Swapping residues in a minibinder against a CopG domain protein

The target is the ribbon-helix-helix protein CopG domain-containing protein from Mycobacteriaceae.

Target sequence: MSTDNKEKALQARVSPEFAKRFNTMAKARGKTTSELVREAVEKMMADAESDLEGLRAELHRKYIEEQKALGLIPDDEVPTPTDRHQSASG

Starting binder: SLEQEVEKKKNGVIITVVATKPLKSGRTLIVTTTVTIRYSDDGDDVEMDIRMTLRFENGEEDDELQRLLLRRLMRRFRAALLNN

Structure prediction before any mutation:
């Protein structure tokens, strides 16, 4: 029975050396670890909308290419009634 | 906007950042980042775990965006180390 819904926490593991360096770096720079985390998240979010728009555009382009390959929509250069065979006028 | 919560533990800390961003489409993106830091009993070893959830206000998720944003967050953490 699957209990996996839609909200999954994605996890990133860091090495102990990275964790030590990150914590030590915060202290050396006169910042708390929480301030460094906040700053990193803030910068990540600054680009998030552009990242989303890029992903959506690429997904849409792939969808359109698939529909064309399956013959479900016409090519984009000629108004050809591909869905309309010559017998469709009957 | 960013809302941050820091929960101090005996041998560690839990940092939760809830980032909420209204998009041009009218949807609101909500990304929750939880950084858990644990110190060993002797204090020399540090464990750090980073978890991210991503949801729009209407409950929709986006796995590809979530993976991308986590990758960008990790790049930011690494850049902090390179900046002294």
């Amino acid at each position: 029975m699957s209990t996996d819904n839609k909200e999954k926490a994605l996890q990133a593991r860091v090495s102990p050396e990275f964790a030590k360096r990150f914590n030590t770096m915060a202290k050396a720079r006169g910042k708390t670890t929480s301030e460094l985390v906040r700053e990193a998240v803030e910068k990540m979010m600054a680009d998030a909308e552009s990242d989303l728009e890029g992903l959506r555009a690429e997904l849409h382009r792939k969808y359109i290419e698939e529909q064309k390959a399956l013959g479900l929509i016409p090519d984009d250069e000629v108004p050809t009634p591909t869905d309309r065979h010559q017998s469709a006028s009957g | 906007s960013l809302e941050q919560e820091v929960e101090k533990k005996k041998n560690g800390v839990i940092i939760t950042v809830v980032a909420t961003k209204p998009l041009k489409s009218g949807r609101t993106l909500i990304v929750t980042t939880t950084v858990t830091i644990r110190y060993s009993d002797d204090g020399d070893d540090v464990e750090m775990d980073i978890r991210m959830t991503l949801r729009f206000e209407n409950g929709e998720e986006d796995d590809e965006l979530q993976r991308l944003l986590l990758r960008r967050l990790m790049r930011r953490f690494r850049a902090a180390l390179l900046n002294n």

Every structure and outcome described here was computed, and none was measured.

The first mutant swapped R to H at position 55 and E to D at position 61 of the binder. R55, on strand 4, had no steady target contact, and loop residue E61 only grazed target K6 and K8. Predicted binding was unchanged, so the starting design remained the parent, meaning the best design so far. H55 found no partner and D61 just brushed target K8, suggesting that neither position contributed much.

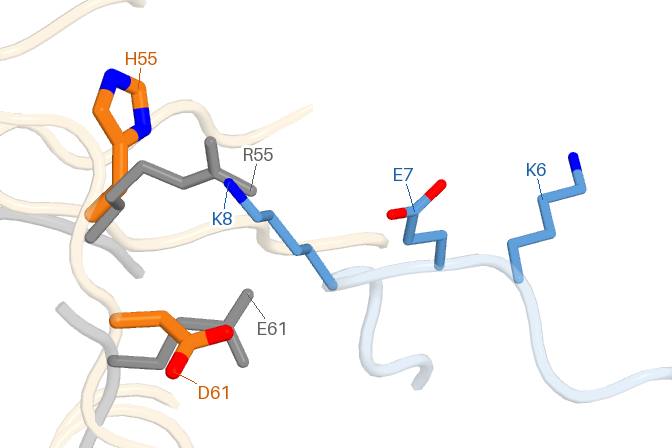
The swaps at binder positions 55 and 61 with target K6, E7 and K8; close-ups show old side chains in gray, new ones in orange and target residues in blue. These views use one predicted model apiece and draw its polar contacts as dashes; only those that persist from model to model count as bonds in the text.

Next came Q to E at position 4 and R to V at position 72. Q4, on strand 1, hydrogen-bonded to the backbone of target S34 and touched R38, while helix residue R72 formed a salt bridge with target D51. The prediction stayed level and the parent was kept. E4 paired with target R38, and V72 lay against target M44, D47, L55 and L59, so new contacts may have offset the lost ones.

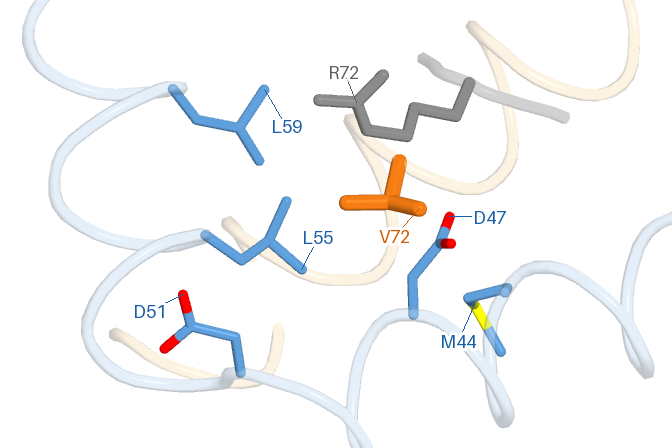
R to V at binder position 72, with target M44, D47, D51, L55 and L59.

Another mutant combined V to I at position 46 with N to Q at position 84. V46, on strand 4, rested on target A19 and K20, and the terminal N84 skimmed target M25 and R29. There was no predicted change. I46 also reached target N23 and Q84 stayed peripheral, while binder D45 and D49 lost contacts with target K20 and Q11, respectively. These conservative swaps were dropped.

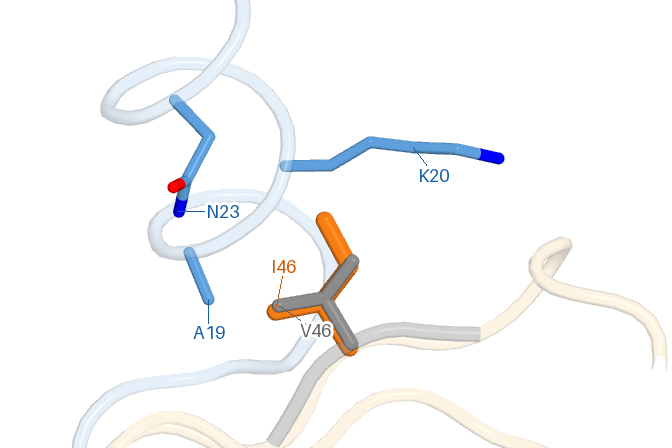
V to I at binder position 46, with target A19, K20 and N23.

D to Q at position 62 was paired with R to M at position 72. Both old residues made salt bridges, loop residue D62 with target R56 and R72 with target D51. Predicted binding held steady, and the parent stayed. Q62 touched target L59, and M72 touched target D47 and A48. The bridges appeared replaceable, perhaps because water competes well for exposed charges.

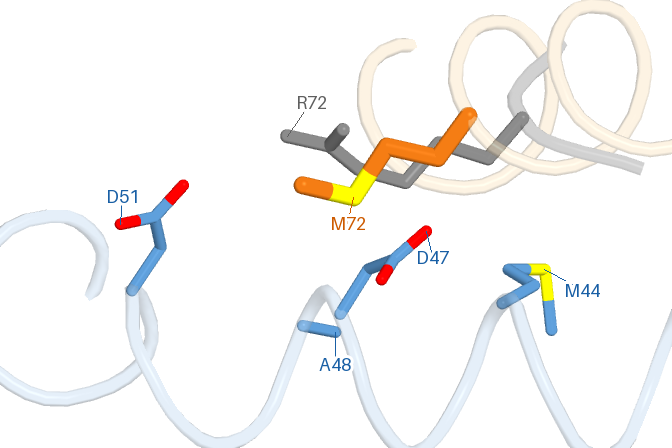
R to M at binder position 72, with target M44, D47, A48 and D51.

The following swaps were T to I at position 33 and D to K at position 44. T33, on strand 3, sat against target V41, and the backbone of loop residue D44 hydrogen-bonded to target K20. The predicted result was a tie, leaving the parent in place. Both contacts survived, and a bond made through the backbone could plausibly tolerate even a charge reversal.

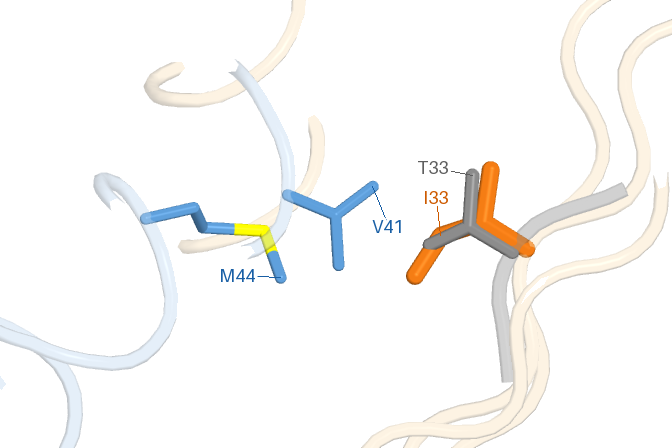
T to I at binder position 33, with target V41 and M44.

L to I at position 65 changed a residue near the start of the binder's helix that lay against target D51, L52 and L55. This gave a predicted gain, and the mutant became the parent. I65 settled on target L52, which binder L23 now also touched. Isoleucine branches closer to the backbone than leucine and may have fitted this hydrophobic spot better, though the contacts alone did not explain the gain.

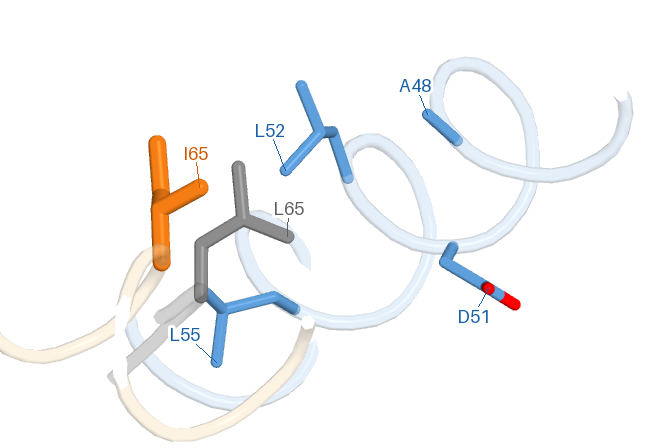
L to I at binder position 65, with target A48, D51, L52 and L55.

On that parent, Q to M at position 4 replaced the glutamine that bonded to the backbone of target S34 and leaned on R38. The swap was predicted to be neutral and was not kept. M4 touched both residues without the hydrogen bond, suggesting that the bond was dispensable.

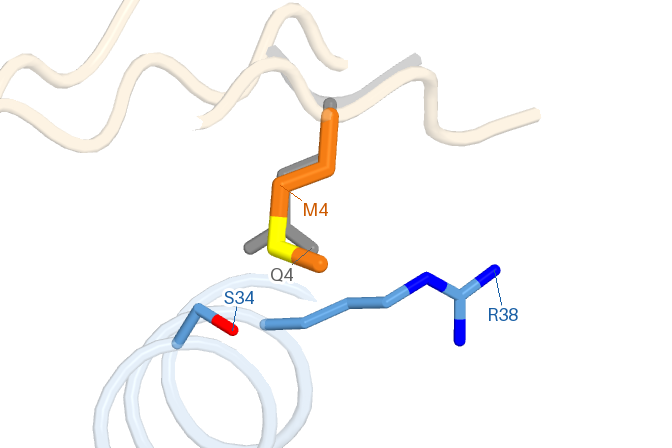
Q to M at binder position 4, with target S34 and R38.

Q to S at position 4 shortened the same side chain beside target S34 and R38. Predicted binding again matched the parent, which stayed. S4 hydrogen-bonded to target R38. With glutamate, methionine and serine all accommodated, this position seemed permissive.

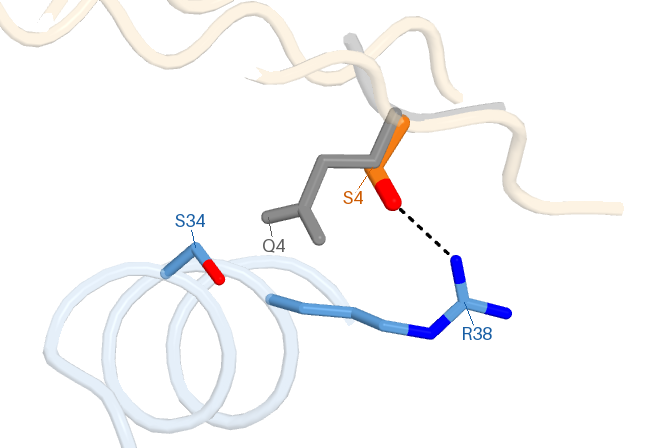
Q to S at binder position 4, with target S34 and R38.

The next mutant carried Y to D at position 39 and R to S at position 76. Y39, on strand 3, touched and hydrogen-bonded to target N23. Helix residue R76 lay along target A40 and K43 and formed a salt bridge with D47. A predicted loss followed, and the mutant was discarded. D39 had no steady partner, and S76 kept only target A40. The shorter side chains probably could not span the gap, but their effects were not separated.

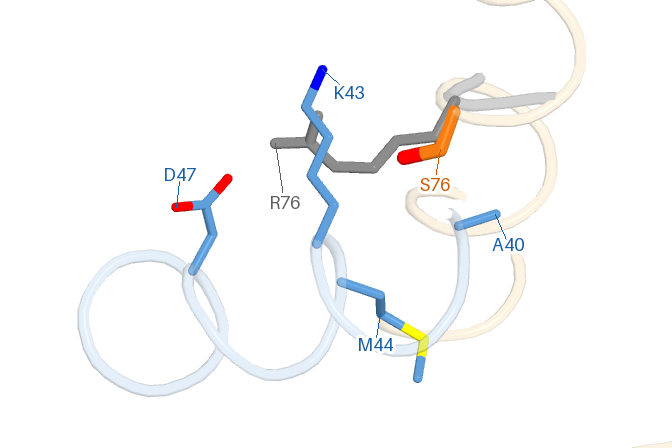
R to S at binder position 76, with target A40, K43, M44 and D47.

E to S at position 47 altered a strand 4 residue that hardly reached target A19. The prediction did not move, and neither did the parent. S47 was equally marginal, so the charge apparently mattered little.

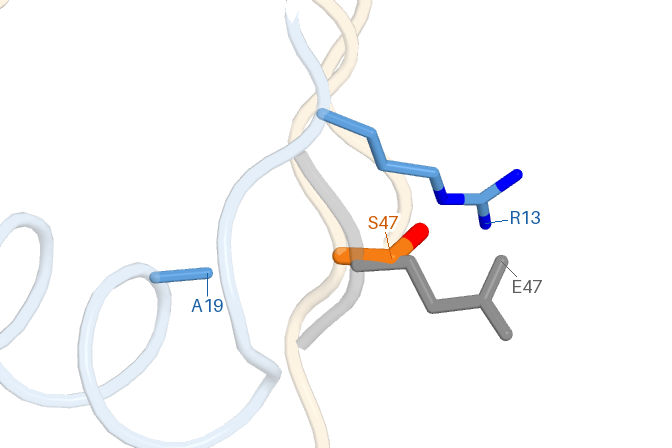
E to S at binder position 47, with target R13 and A19.

Further along that strand came T to N at position 53. T53 hydrogen-bonded to target E7 and rested on E7 and A9. Predicted binding was about the same, and threonine was retained. N53 only brushed target K8 and A9, implying that the threonine's contacts were not essential.

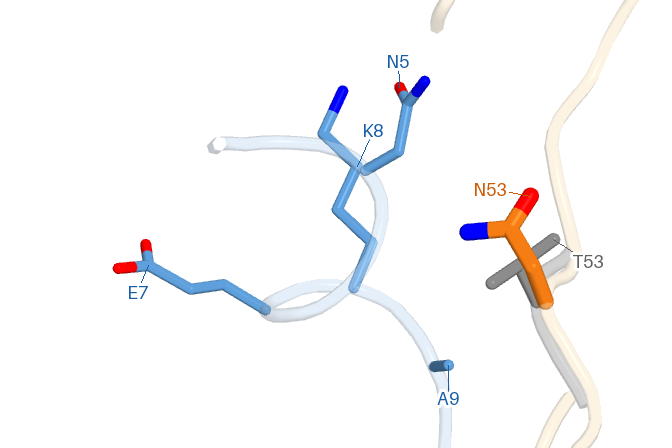
T to N at binder position 53, with target N5, E7, K8 and A9.

R to F at position 51 was combined with E to P at position 60. R51, on strand 4, touched target A9, while loop residue E60 had no steady target contact. The result was a large predicted gain, making this mutant the parent. F51 covered target A9 and Q11, P60 grazed target T3 and D4, and binder L29 and V31 picked up target M45 and M44, respectively. Phenylalanine suits a β-strand and may have shielded the pairing with the target's strand, while proline may have stiffened the loop. This mutant alone could not divide the credit.

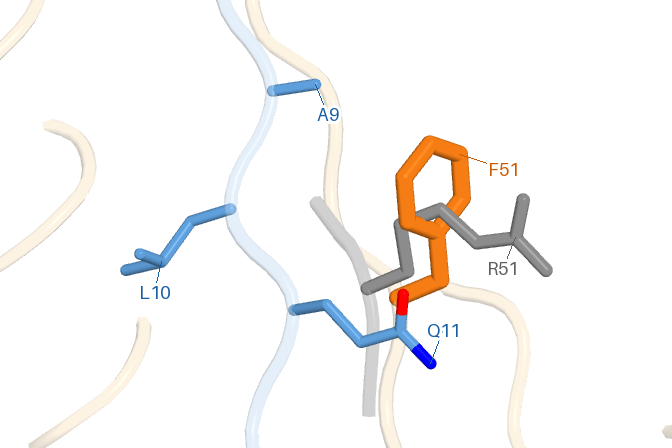
R to F at binder position 51, with target A9, L10 and Q11.

Then came P to N at position 60 and M to F at position 74. P60 had been just within reach of target T3 and D4, and helix residue M74 lay on target L10 and A12. No predicted change resulted, so the parent stood. N60 had no steady contact, and F74 kept the methionine's partners. That proline could go hinted that F51 drove the earlier gain, although F74 might have masked a cost.

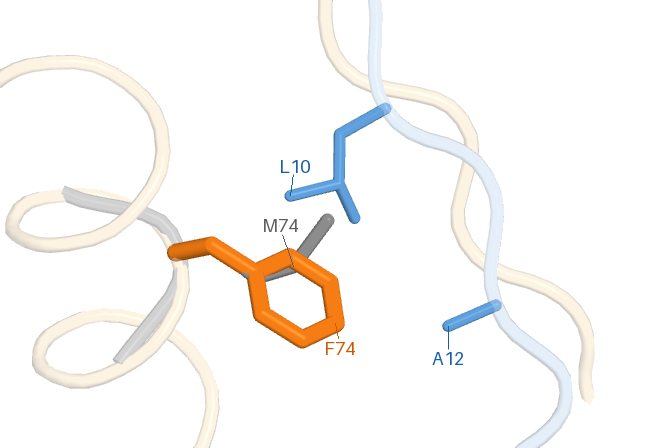
M to F at binder position 74, with target L10 and A12.

L to W at position 81 enlarged a residue near the helix's end, nestled among target F18, F22, V37 and A40. This produced a predicted loss, and leucine stayed. W81 touched target V14, F22 and V37 but left F18 and A40, and neighboring binder L82 lost target R21 and F22. Tryptophan was probably too bulky for the pocket and disturbed the helix's packing.

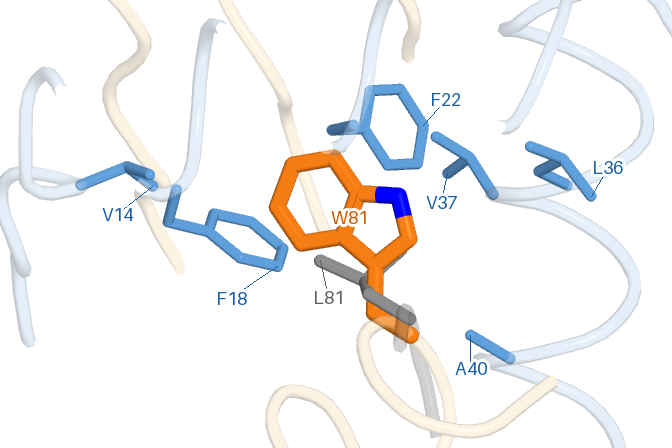
L to W at binder position 81, with target V14, F18, F22, L36, V37 and A40.

Another mutant had I to F at position 50 and I to Y at position 65. I50 paired its backbone with target A12 and touched V14, while I65 by now lay against target L55, R56 and L59. The pair was set aside after a predicted loss. F50 kept the backbone bond and reached target F18, Y65 lost target L55, and binder Y39 lost its bond to target N23. Either ring could have crowded a site suited to isoleucine.

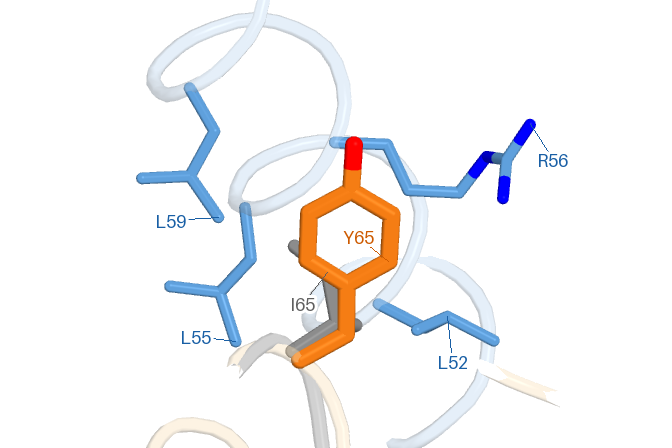
I to Y at binder position 65, with target L52, L55, R56 and L59.

V to M at position 46 lengthened a side chain resting on target A19. The mutant tied with the parent in the prediction and was not adopted. M46 extended to target F22 and N23, but binder Y39 lost its bond to N23 and binder M48 left A19, so it may simply have traded contacts with its neighbors.

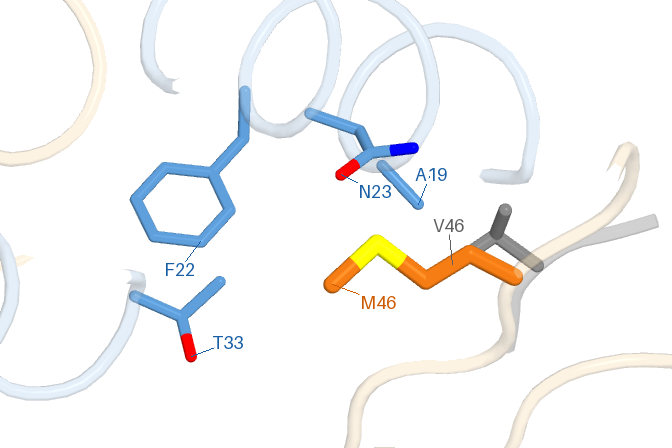
V to M at binder position 46, with target A19, F22, N23 and T33.

Y to E at position 39 replaced the tyrosine that hydrogen-bonded to target N23. Predicted binding was unchanged, and tyrosine stayed. E39 preserved the bond, which the shorter aspartate had not. Neither a negative charge nor removing the ring seemed harmful in itself, which cast some suspicion on the swap at position 76 in the earlier predicted loss.

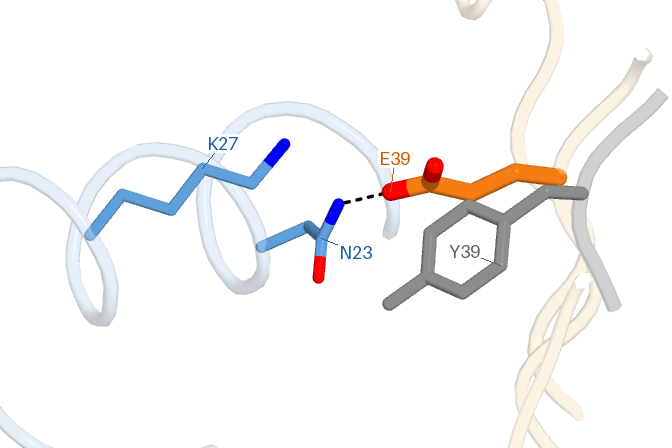
Y to E at binder position 39, with target N23 and K27.

A to P at position 19 came with E to D at position 61. A19, on strand 2, touched target M45, and E61 now formed a salt bridge with target R56. The prediction was level, so neither swap was kept. P19 touched target V41 as well as M45, and D61 maintained the bridge, probably leaving the interface much as it was.

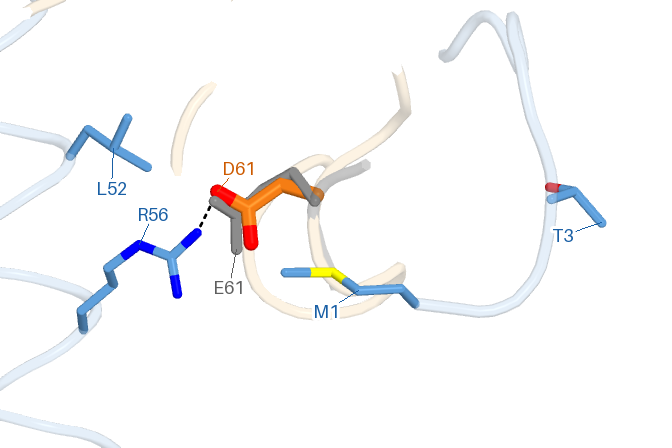
E to D at binder position 61, with target M1, T3, L52 and R56.

The best design overall carried L to I at position 65, R to F at position 51 and E to P at position 60. It showed a large predicted gain over the start, with a confidently modelled interface.

Final binder: SLEQEVEKKKNGVIITVVATKPLKSGRTLIVTTTVTIRYSDDGDDVEMDIFMTLRFENGPEDDEIQRLLLRRLMRRFRAALLNN

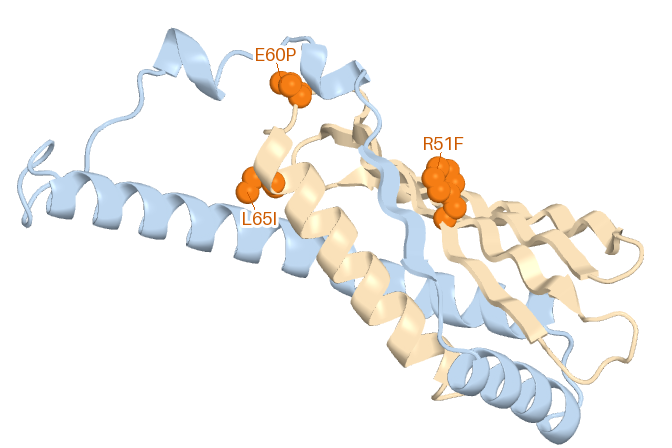
The final complex, with the target in pale blue, the binder in pale orange and the side chains that differ from the start as orange spheres.

The predictions favored a binder that paired with the target's strand and covered its hydrophobic helical surfaces. Binder M48, I50, M52 and L54 made backbone bonds to target V14, A12, L10 and K8, respectively, with an aromatic side chain at position 51 the likeliest source of the largest predicted gain. Small to medium side chains at binder positions 15, 17, 19, 29, 31, 33 and 35 covered target V37, V41, M44 and M45. On the binder's helix, the predictions favored isoleucine at 65 near the target's leucines and leucine at 81 against target F18 and F22, with hydrophobic L69, L73, M74 and F77 between them. A long basic side chain at 76, facing target D47 and D51, looked worth keeping, while binder positions 4, 46, 47, 53 and 72 tolerated change. The predictions argued against tryptophan at 81, aromatic rings at 50 and 65 together, and shortening 39 and 76 together.